Substitutions in a minibinder against a Planctomycetia sigma-70 domain protein

A tryptophan lies on the short tail of this target, beside a helical surface of leucines, tyrosines and arginines. The target is an RNA polymerase sigma-70 region 2 domain-containing protein from Planctomycetia, and its sequence may represent just one domain. All structures and binding effects described here were computed rather than measured.

Target sequence: MPKTPGSLLDRLREQPNPHDWQQFVKLFSPILFRWVRRFGVAENDVEDVLQELFILLFKRLASFVVDPNKSFHAWLWTVTRNFVYDWQERTRPPLPAEFLEQLAAPDEVSAEESREFARILVERGLAIIQNDFQPNTWAVFLAVAIEKRSGAEVARQYHMTANAVYLTYSRVLYRLRTELTGFWE

Starting binder, 63 residues: DEELERSLLVIFFAIKDDDIEDDEDDDDDDVDPRHERFKKKAEDAADEFLKDLEGDDDEDDDQ

The two are predicted to dock like this:
């Protein structure tokens, strides 16, 4: 029976390879940069922390089970937070207790962090899949999805039917959904 | 840029919707109304999400 894992997460779990790993790093580096800084890592140390964190994540992704009661977003947050605490304990004196209480504020991802996660996930995911499409196809997608132009207006500019414009919009979204499946929960 | 953020959130909710399809039909001159409903559903979800952060964030979608 052929298995067709279309998502980046599924490919990394089943057949890890350097290209897909590079895409994972590209996708999550901006998110993890922000979180590591928020957890108190000095800017000069962030790149070293991120390198070690991605090594940990590479090992842990094979064991991450897709479970209806588990969120990849919450899992990633917890792994990152715990890793940073362990890293700080290994490399620096313990932070004052009152500062650590500030860093430990929510075990859960706040609404603001959920918004930032969603925004960055989509922005970086679009960058990953962009090269799968011809430049005109991509331009049509952006005109509808980002510039919010009507399908009729875009159809006239690109000499297409309005239906073809909407099909283009849907094809890009479907490709993005496939790539990012498993990450948004 | 708040408009860009909203557009990215619309995309986020659009890709989560199980009604999204990889439709490979040939070009048809008639626009299927399901495309507009799909877009509207994603826009409403993004707007609801942004309103849950309390307060009106943006009114430029009402023309």
């Amino acid at each position: 029976m052929p298995k067709t894992p279309g998502s980046l997460l599924d490919r990394l779990r089943e057949q890890p390879n350097p290209h897909d790993w590079q895409q994972f790093v590209k996708l999550f580096s901006p998110i993890l940069f922000r979180w590591v800084r928020r957890f108190g890592v000095a800017e000069n140390d962030v790149e070293d922390v991120l390198q070690e964190l991605f090594i940990l994540l590479f090992k842990r992704l094979a064991s991450f089970v897709v479970d209806p009661n588990k969120s990849f977003h919450a899992w990633l947050w917890t792994v990152t937070r715990n890793f940073v605490y362990d890293w700080q304990e290994r490399t620096r004196p313990p932070l004052p207790a009152e500062f650590l209480e500030q860093l430990a504020a929510p075990d859960e991802v706040s609404a603001e962090e959920s918004r930032e996660f969603a925004r960055i996930l989509v922005e970086r995911g679009l960058a990953i899949i962009q090269n799968d499409f011809q430049p005109n196809t991509w331009a049509v997608f952006l005109a509808v999805a980002i510039e919010k132009r009507s399908g009729a207006e875009v159809a006239r500019q690109y000499h297409m039917t309005a239906n073809a414009v909407y099909l283009t919009y849907s094809r890009v979204l479907y490709r993005l959904r496939t790539e990012l499946t498993g990450f948004w929960e | 840029d708040e408009e860009l953020e909203r557009s990215l959130l619309v995309i986020f909710f659009a890709i989560k919707d199980d009604d999204i399809e990889d439709d490979e039909d040939d070009d048809d001159d008639d626009v299927d109304p399901r495309h507009e409903r799909f877009k509207k559903k994603a826009e409403d979800a993004a707007d609801e999400f942004l309103k849950d952060l309390e307060g009106d964030d943006d009114e430029d979608d009402d023309q």

The binder's first helix lay against the target's V122, I146, L173 and that tryptophan, W184. An acidic loop ran past the target's R177 and Y174, and the second helix reached from the target's Y166 to R115. Each step made a substitution in the parent, meaning the best design up to that point. Substitutions always refer to the binder.

Step 1 was E54N, at a second-helix glutamate with no stable contact to the target. The substitution was predicted to be neutral, and the parent was kept. The asparagine found no partner either, so the charge here probably mattered little.

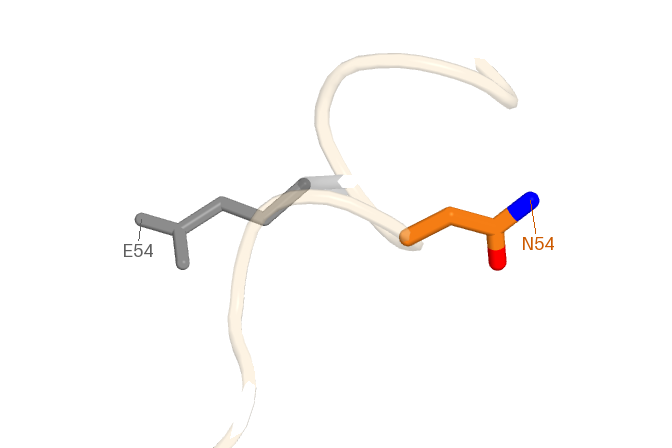
E54N, with no target residue near enough to draw; in the close-ups the old side chain is gray, the new one orange and target residues blue. Dashes in these pictures mark polar contacts in a single prediction; the description keeps to bonds found in a majority of the models.

Step 2, F12Y, added a hydroxyl to a first-helix ring that rested against the target's A118, V122 and W184. The modelled interaction was about as strong as before, and F12 stayed. Tyrosine touched the same residues, suggesting that the ring did the work and the hydroxyl was merely tolerated.

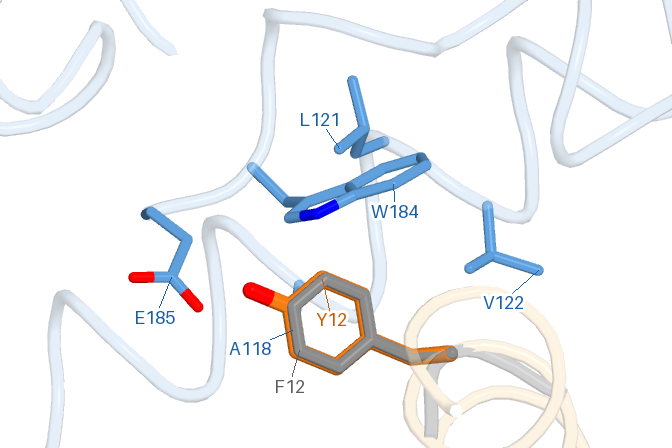
F12Y with target residues A118, L121, V122, W184 and E185.

In step 3, F12N put a small amide in place of that same ring. The variant was a far poorer predicted binder and was dropped. It could not be placed on the target with confidence, so its contacts are unknown. Together with the tyrosine result, this suggests that the patch around the target's V122 and W184 needs a large nonpolar surface to cover it.

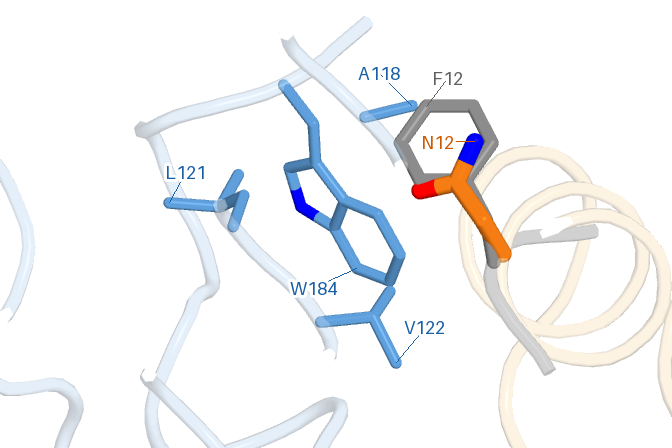
F12N with target residues A118, L121, V122 and W184.

Step 4 tested K39F in the second helix, where the lysine lay along the target's Y166 and Y169. The change was predicted to be harmless, but offered no gain and was not kept. Phenylalanine met the same tyrosines, while the binder's D29 picked up the target's T161. A ring and a lysine's hydrocarbon stem apparently served equally well.

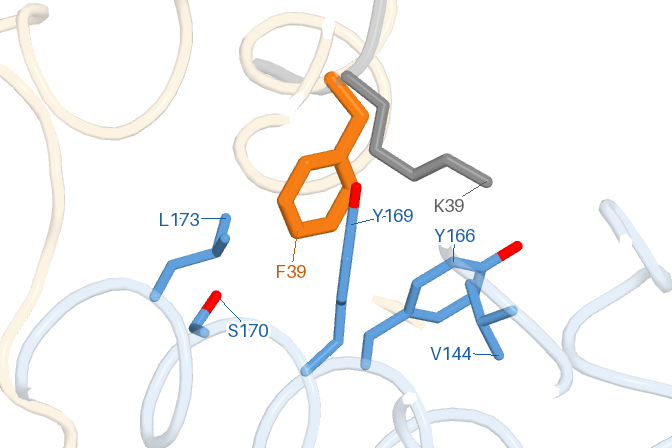
K39F with target residues V144, Y166, Y169, S170 and L173.

Step 5 was I15M. This first-helix isoleucine nestled among the target's L173, L176, R177 and W184, and its backbone formed a hydrogen bond with R177. Predicted binding hardly moved, leaving the parent in place. Methionine kept the hydrogen bond and reached L180 instead of L173, which now touched the binder's A14 rather than I11. One set of nonpolar contacts seems to have been traded for an equivalent one.

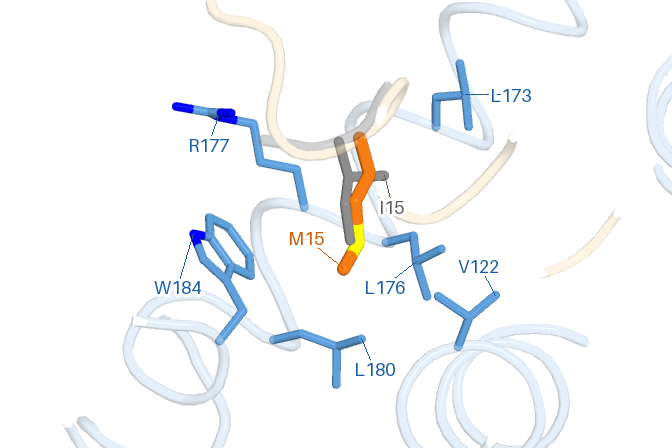
I15M with target residues V122, L173, L176, R177, L180 and W184.

In step 6, D22E lengthened a loop aspartate that leaned on the target's Y174. This was predicted to be neutral and was not carried forward. Glutamate offered the same charge to the same neighbour, and its extra reach found nothing new.

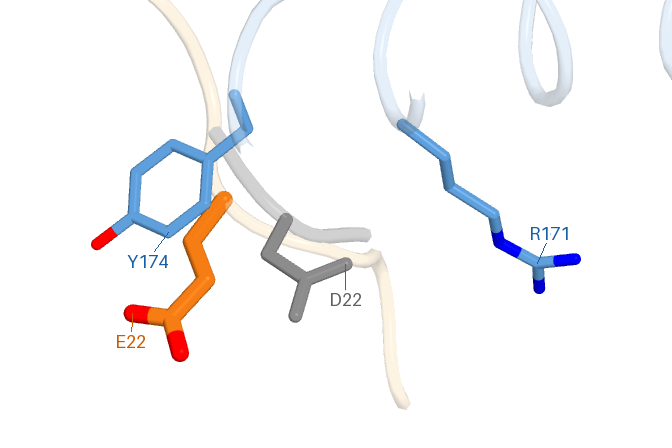
D22E with target residues R171 and Y174.

Step 7, D23P, changed the next loop residue, which only grazed the target's L167. The variant was neither a better nor a poorer predicted binder, so D23 remained. Proline settled against the target's R171 and Y174. It can also stiffen a loop, but neither that property nor the new contacts yielded an evident benefit.

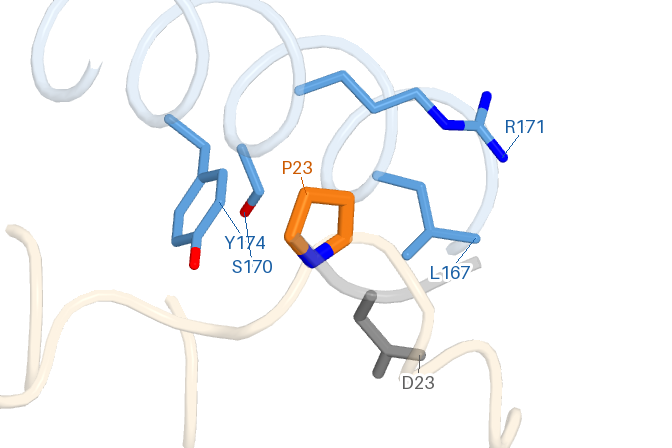
D23P with target residues L167, S170, R171 and Y174.

Step 8 applied K39R to the lysine beside the target's Y166 and Y169. The modelled interaction held level, and the parent was retained. Arginine kept Y169 and left Y166, touching the target's V144 and hydrogen bonding to its backbone, while the binder's I11 lost L173. Gains and losses may have cancelled. With lysine, phenylalanine and arginine all comparable, the position appeared permissive toward large side chains.

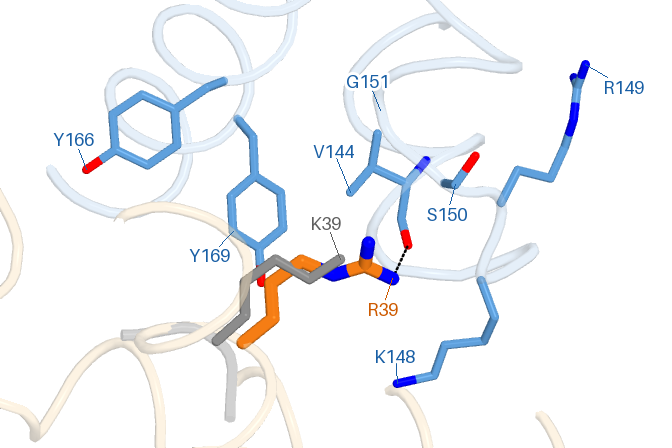
K39R with target residues V144, K148, Y166 and Y169.

Step 9 was H35M, at a second-helix histidine in contact with the target's Y166. The substitution was predicted to be neutral and was set aside. Methionine spread across the target's V144, Y166 and Y169, but the binder's I11 again parted from L173. Wider contact at one position did not amount to a better interface overall.

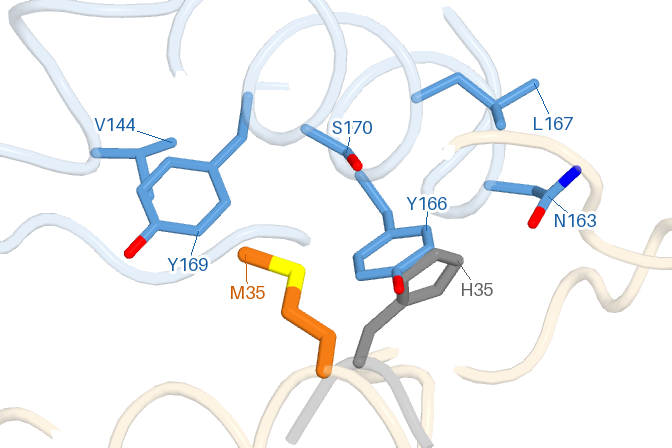
H35M with target residues V144, N163, Y166, Y169 and S170.

In step 10, V31F enlarged a valine near the start of the second helix, also resting on the target's Y166. Predicted binding was essentially unchanged, and the valine stayed. The phenylalanine made no lasting contact, although the binder's H35 gained a hydrogen bond to the target's N163. Having an aromatic neighbour was not enough to make the new ring stack.

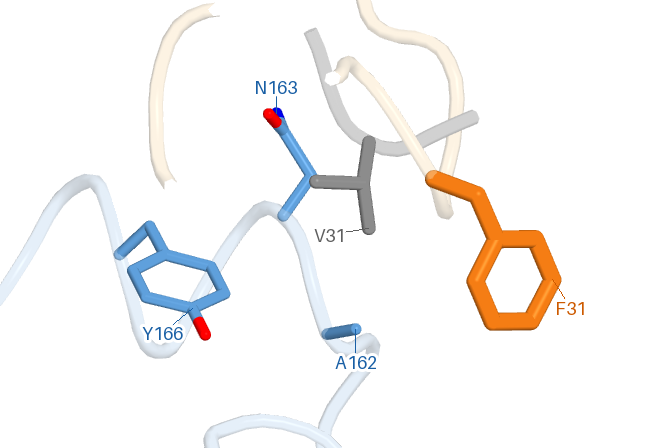
V31F with target residues A162, N163 and Y166.

Step 11, L50I, swapped a second-helix leucine that just brushed the target's R115 for its isomer. It was predicted to be neither helpful nor harmful and was not adopted. Isoleucine had no consistent partner, while the binder's L9 came against R115. Position 50 was probably too peripheral for the shape change to matter.

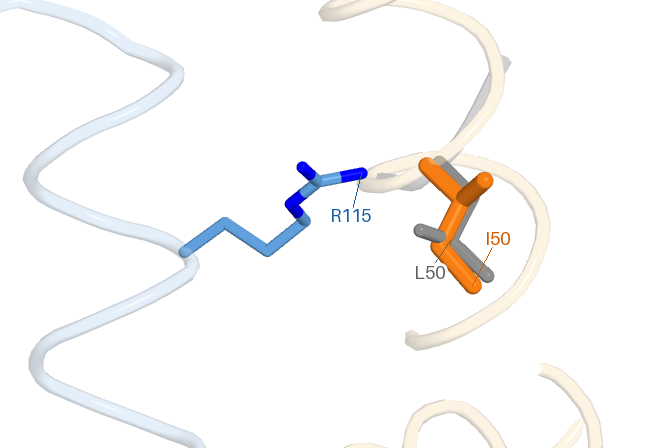
L50I with target residue R115.

Step 12 was D32A, at an aspartate early in the second helix that had no stable contact with the target. The substitution was predicted to strengthen binding, and the variant became the parent. Alanine sat against the target's Y166. The binder's D29 and V31 gained backbone hydrogen bonds to the target's N163, which V31 also packed against. A carboxylate is costly to take out of water without a partner, so replacing it with a methyl group may have let this end of the helix settle onto the target. Alanine's preference for helices could also have helped.

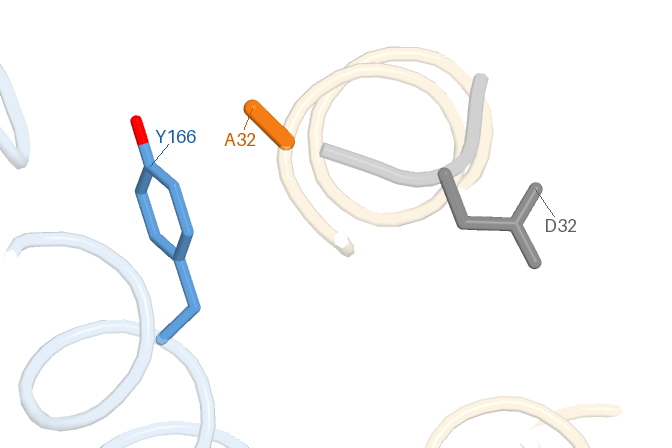
D32A beside target residue Y166, with the earlier binder superposed on the new pose.

In step 13, L9W placed tryptophan at a first-helix leucine that touched the target's R115 and A118. The modelled interaction became much weaker, and the D32A parent was kept. No reliable pose emerged, so contacts could not explain the loss. One possibility is that the rigid indole was too large for the space alongside the target helix.

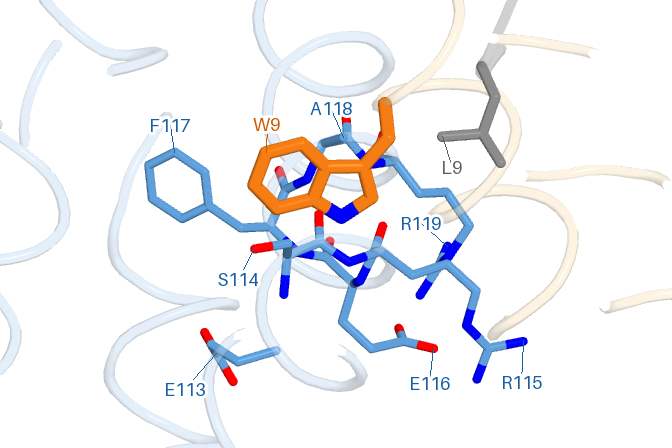
L9W superposed on the parent's pose, with target residues S114, R115, A118 and R119.

Step 14 tried I15M in the D32A parent, where the isoleucine still met the target's L173, L176, R177 and W184. Once more it was predicted to be neutral and was not retained. Methionine held all these contacts and added L180. The binder's A14 and F38 gained the target's L173 and Y169, respectively, while D17 lost a backbone hydrogen bond to R177. The pocket seemed to accept either hydrophobic side chain.

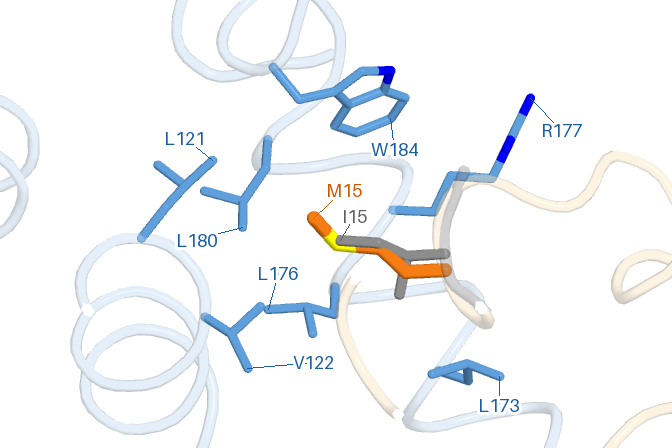
I15M with target residues L173, L176, R177, L180 and W184.

Step 15, I15D, exchanged the same isoleucine, among the same neighbours, for a short acid. This was predicted to be strongly deleterious, and the variant was discarded. Its position on the target was too uncertain to read contacts from. Although the target's R177 was close, the pocket was largely nonpolar, and the likely cost was burying a charge while giving up the packing that isoleucine or methionine supplied.

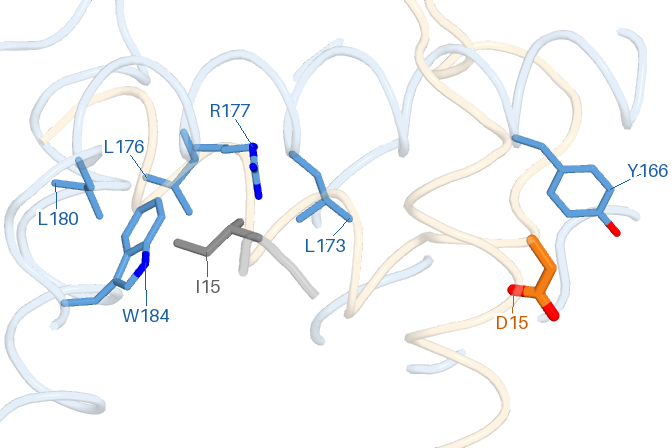
I15D superposed on the parent's pose, with target residues L173, L176, R177, L180 and W184.

Step 16 tried H35M in the D32A parent, where the histidine touched the target's Y166 and Y169. The variant was a better predicted binder and became the parent. Methionine kept both tyrosines and added the target's S170. The binder's A32 gained A162, A14 gained L173, and S7 hydrogen bonded to the backbone of the target's I146. Backbone hydrogen bonds from the binder's D17 to R177, and from D29 and V31 to N163, were lost. Since H35M had been predicted neutral in step 9, its benefit appeared to depend on A32, one helical turn away. Perhaps the flexible side chain fitted the tyrosines better once that part of the helix had settled.

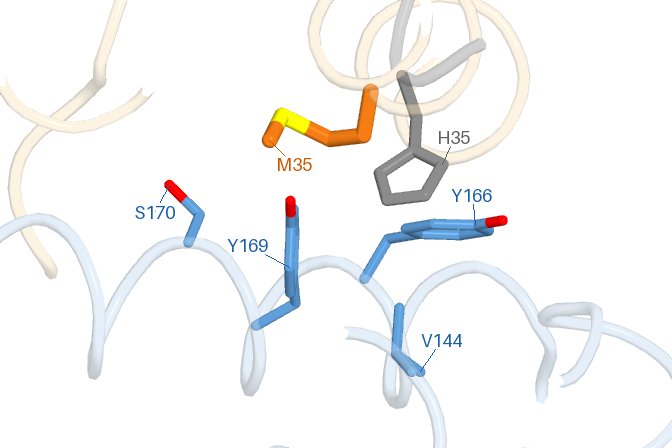
H35M with target residues V144, Y166, Y169 and S170.

The best design overall was D32A+H35M, a far better predicted binder than the starting design, with a confidently modelled interface.

Final sequence: DEELERSLLVIFFAIKDDDIEDDEDDDDDDVAPRMERFKKKAEDAADEFLKDLEGDDDEDDDQ

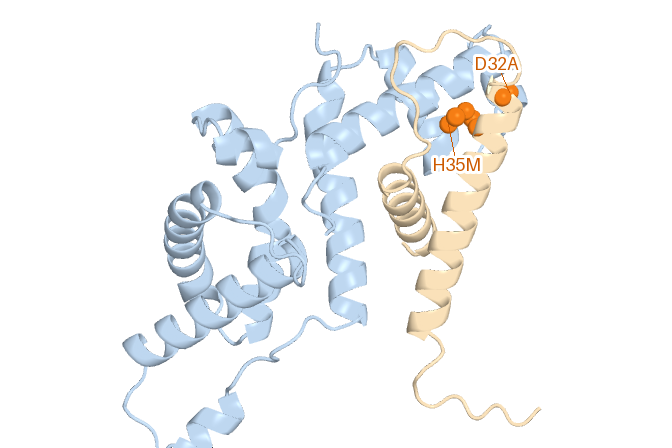
The final complex, with the target pale blue, the binder pale orange and the side chains that differ from the start as orange spheres.

The predictions favor a binder that covers the target's V122, L173, L176 and W184 with hydrophobic side chains: an aromatic ring at binder position 12, and isoleucine or methionine at 15. The binder's L4, L8 and I11 extended that surface, and salt bridges joined its E5 to the target's R115 and its D18 to R177, though none of these positions was varied. Around the target's Y166 and Y169, the predictions favor a small, uncharged alanine at 32 combined with methionine at 35. Position 39 accepted several large side chains, and the changes tried at 22, 23, 31, 50 and 54 made little predicted difference. They argue against a small polar residue at 12, an acid at 15 or 32, and a side chain as bulky as tryptophan at 9.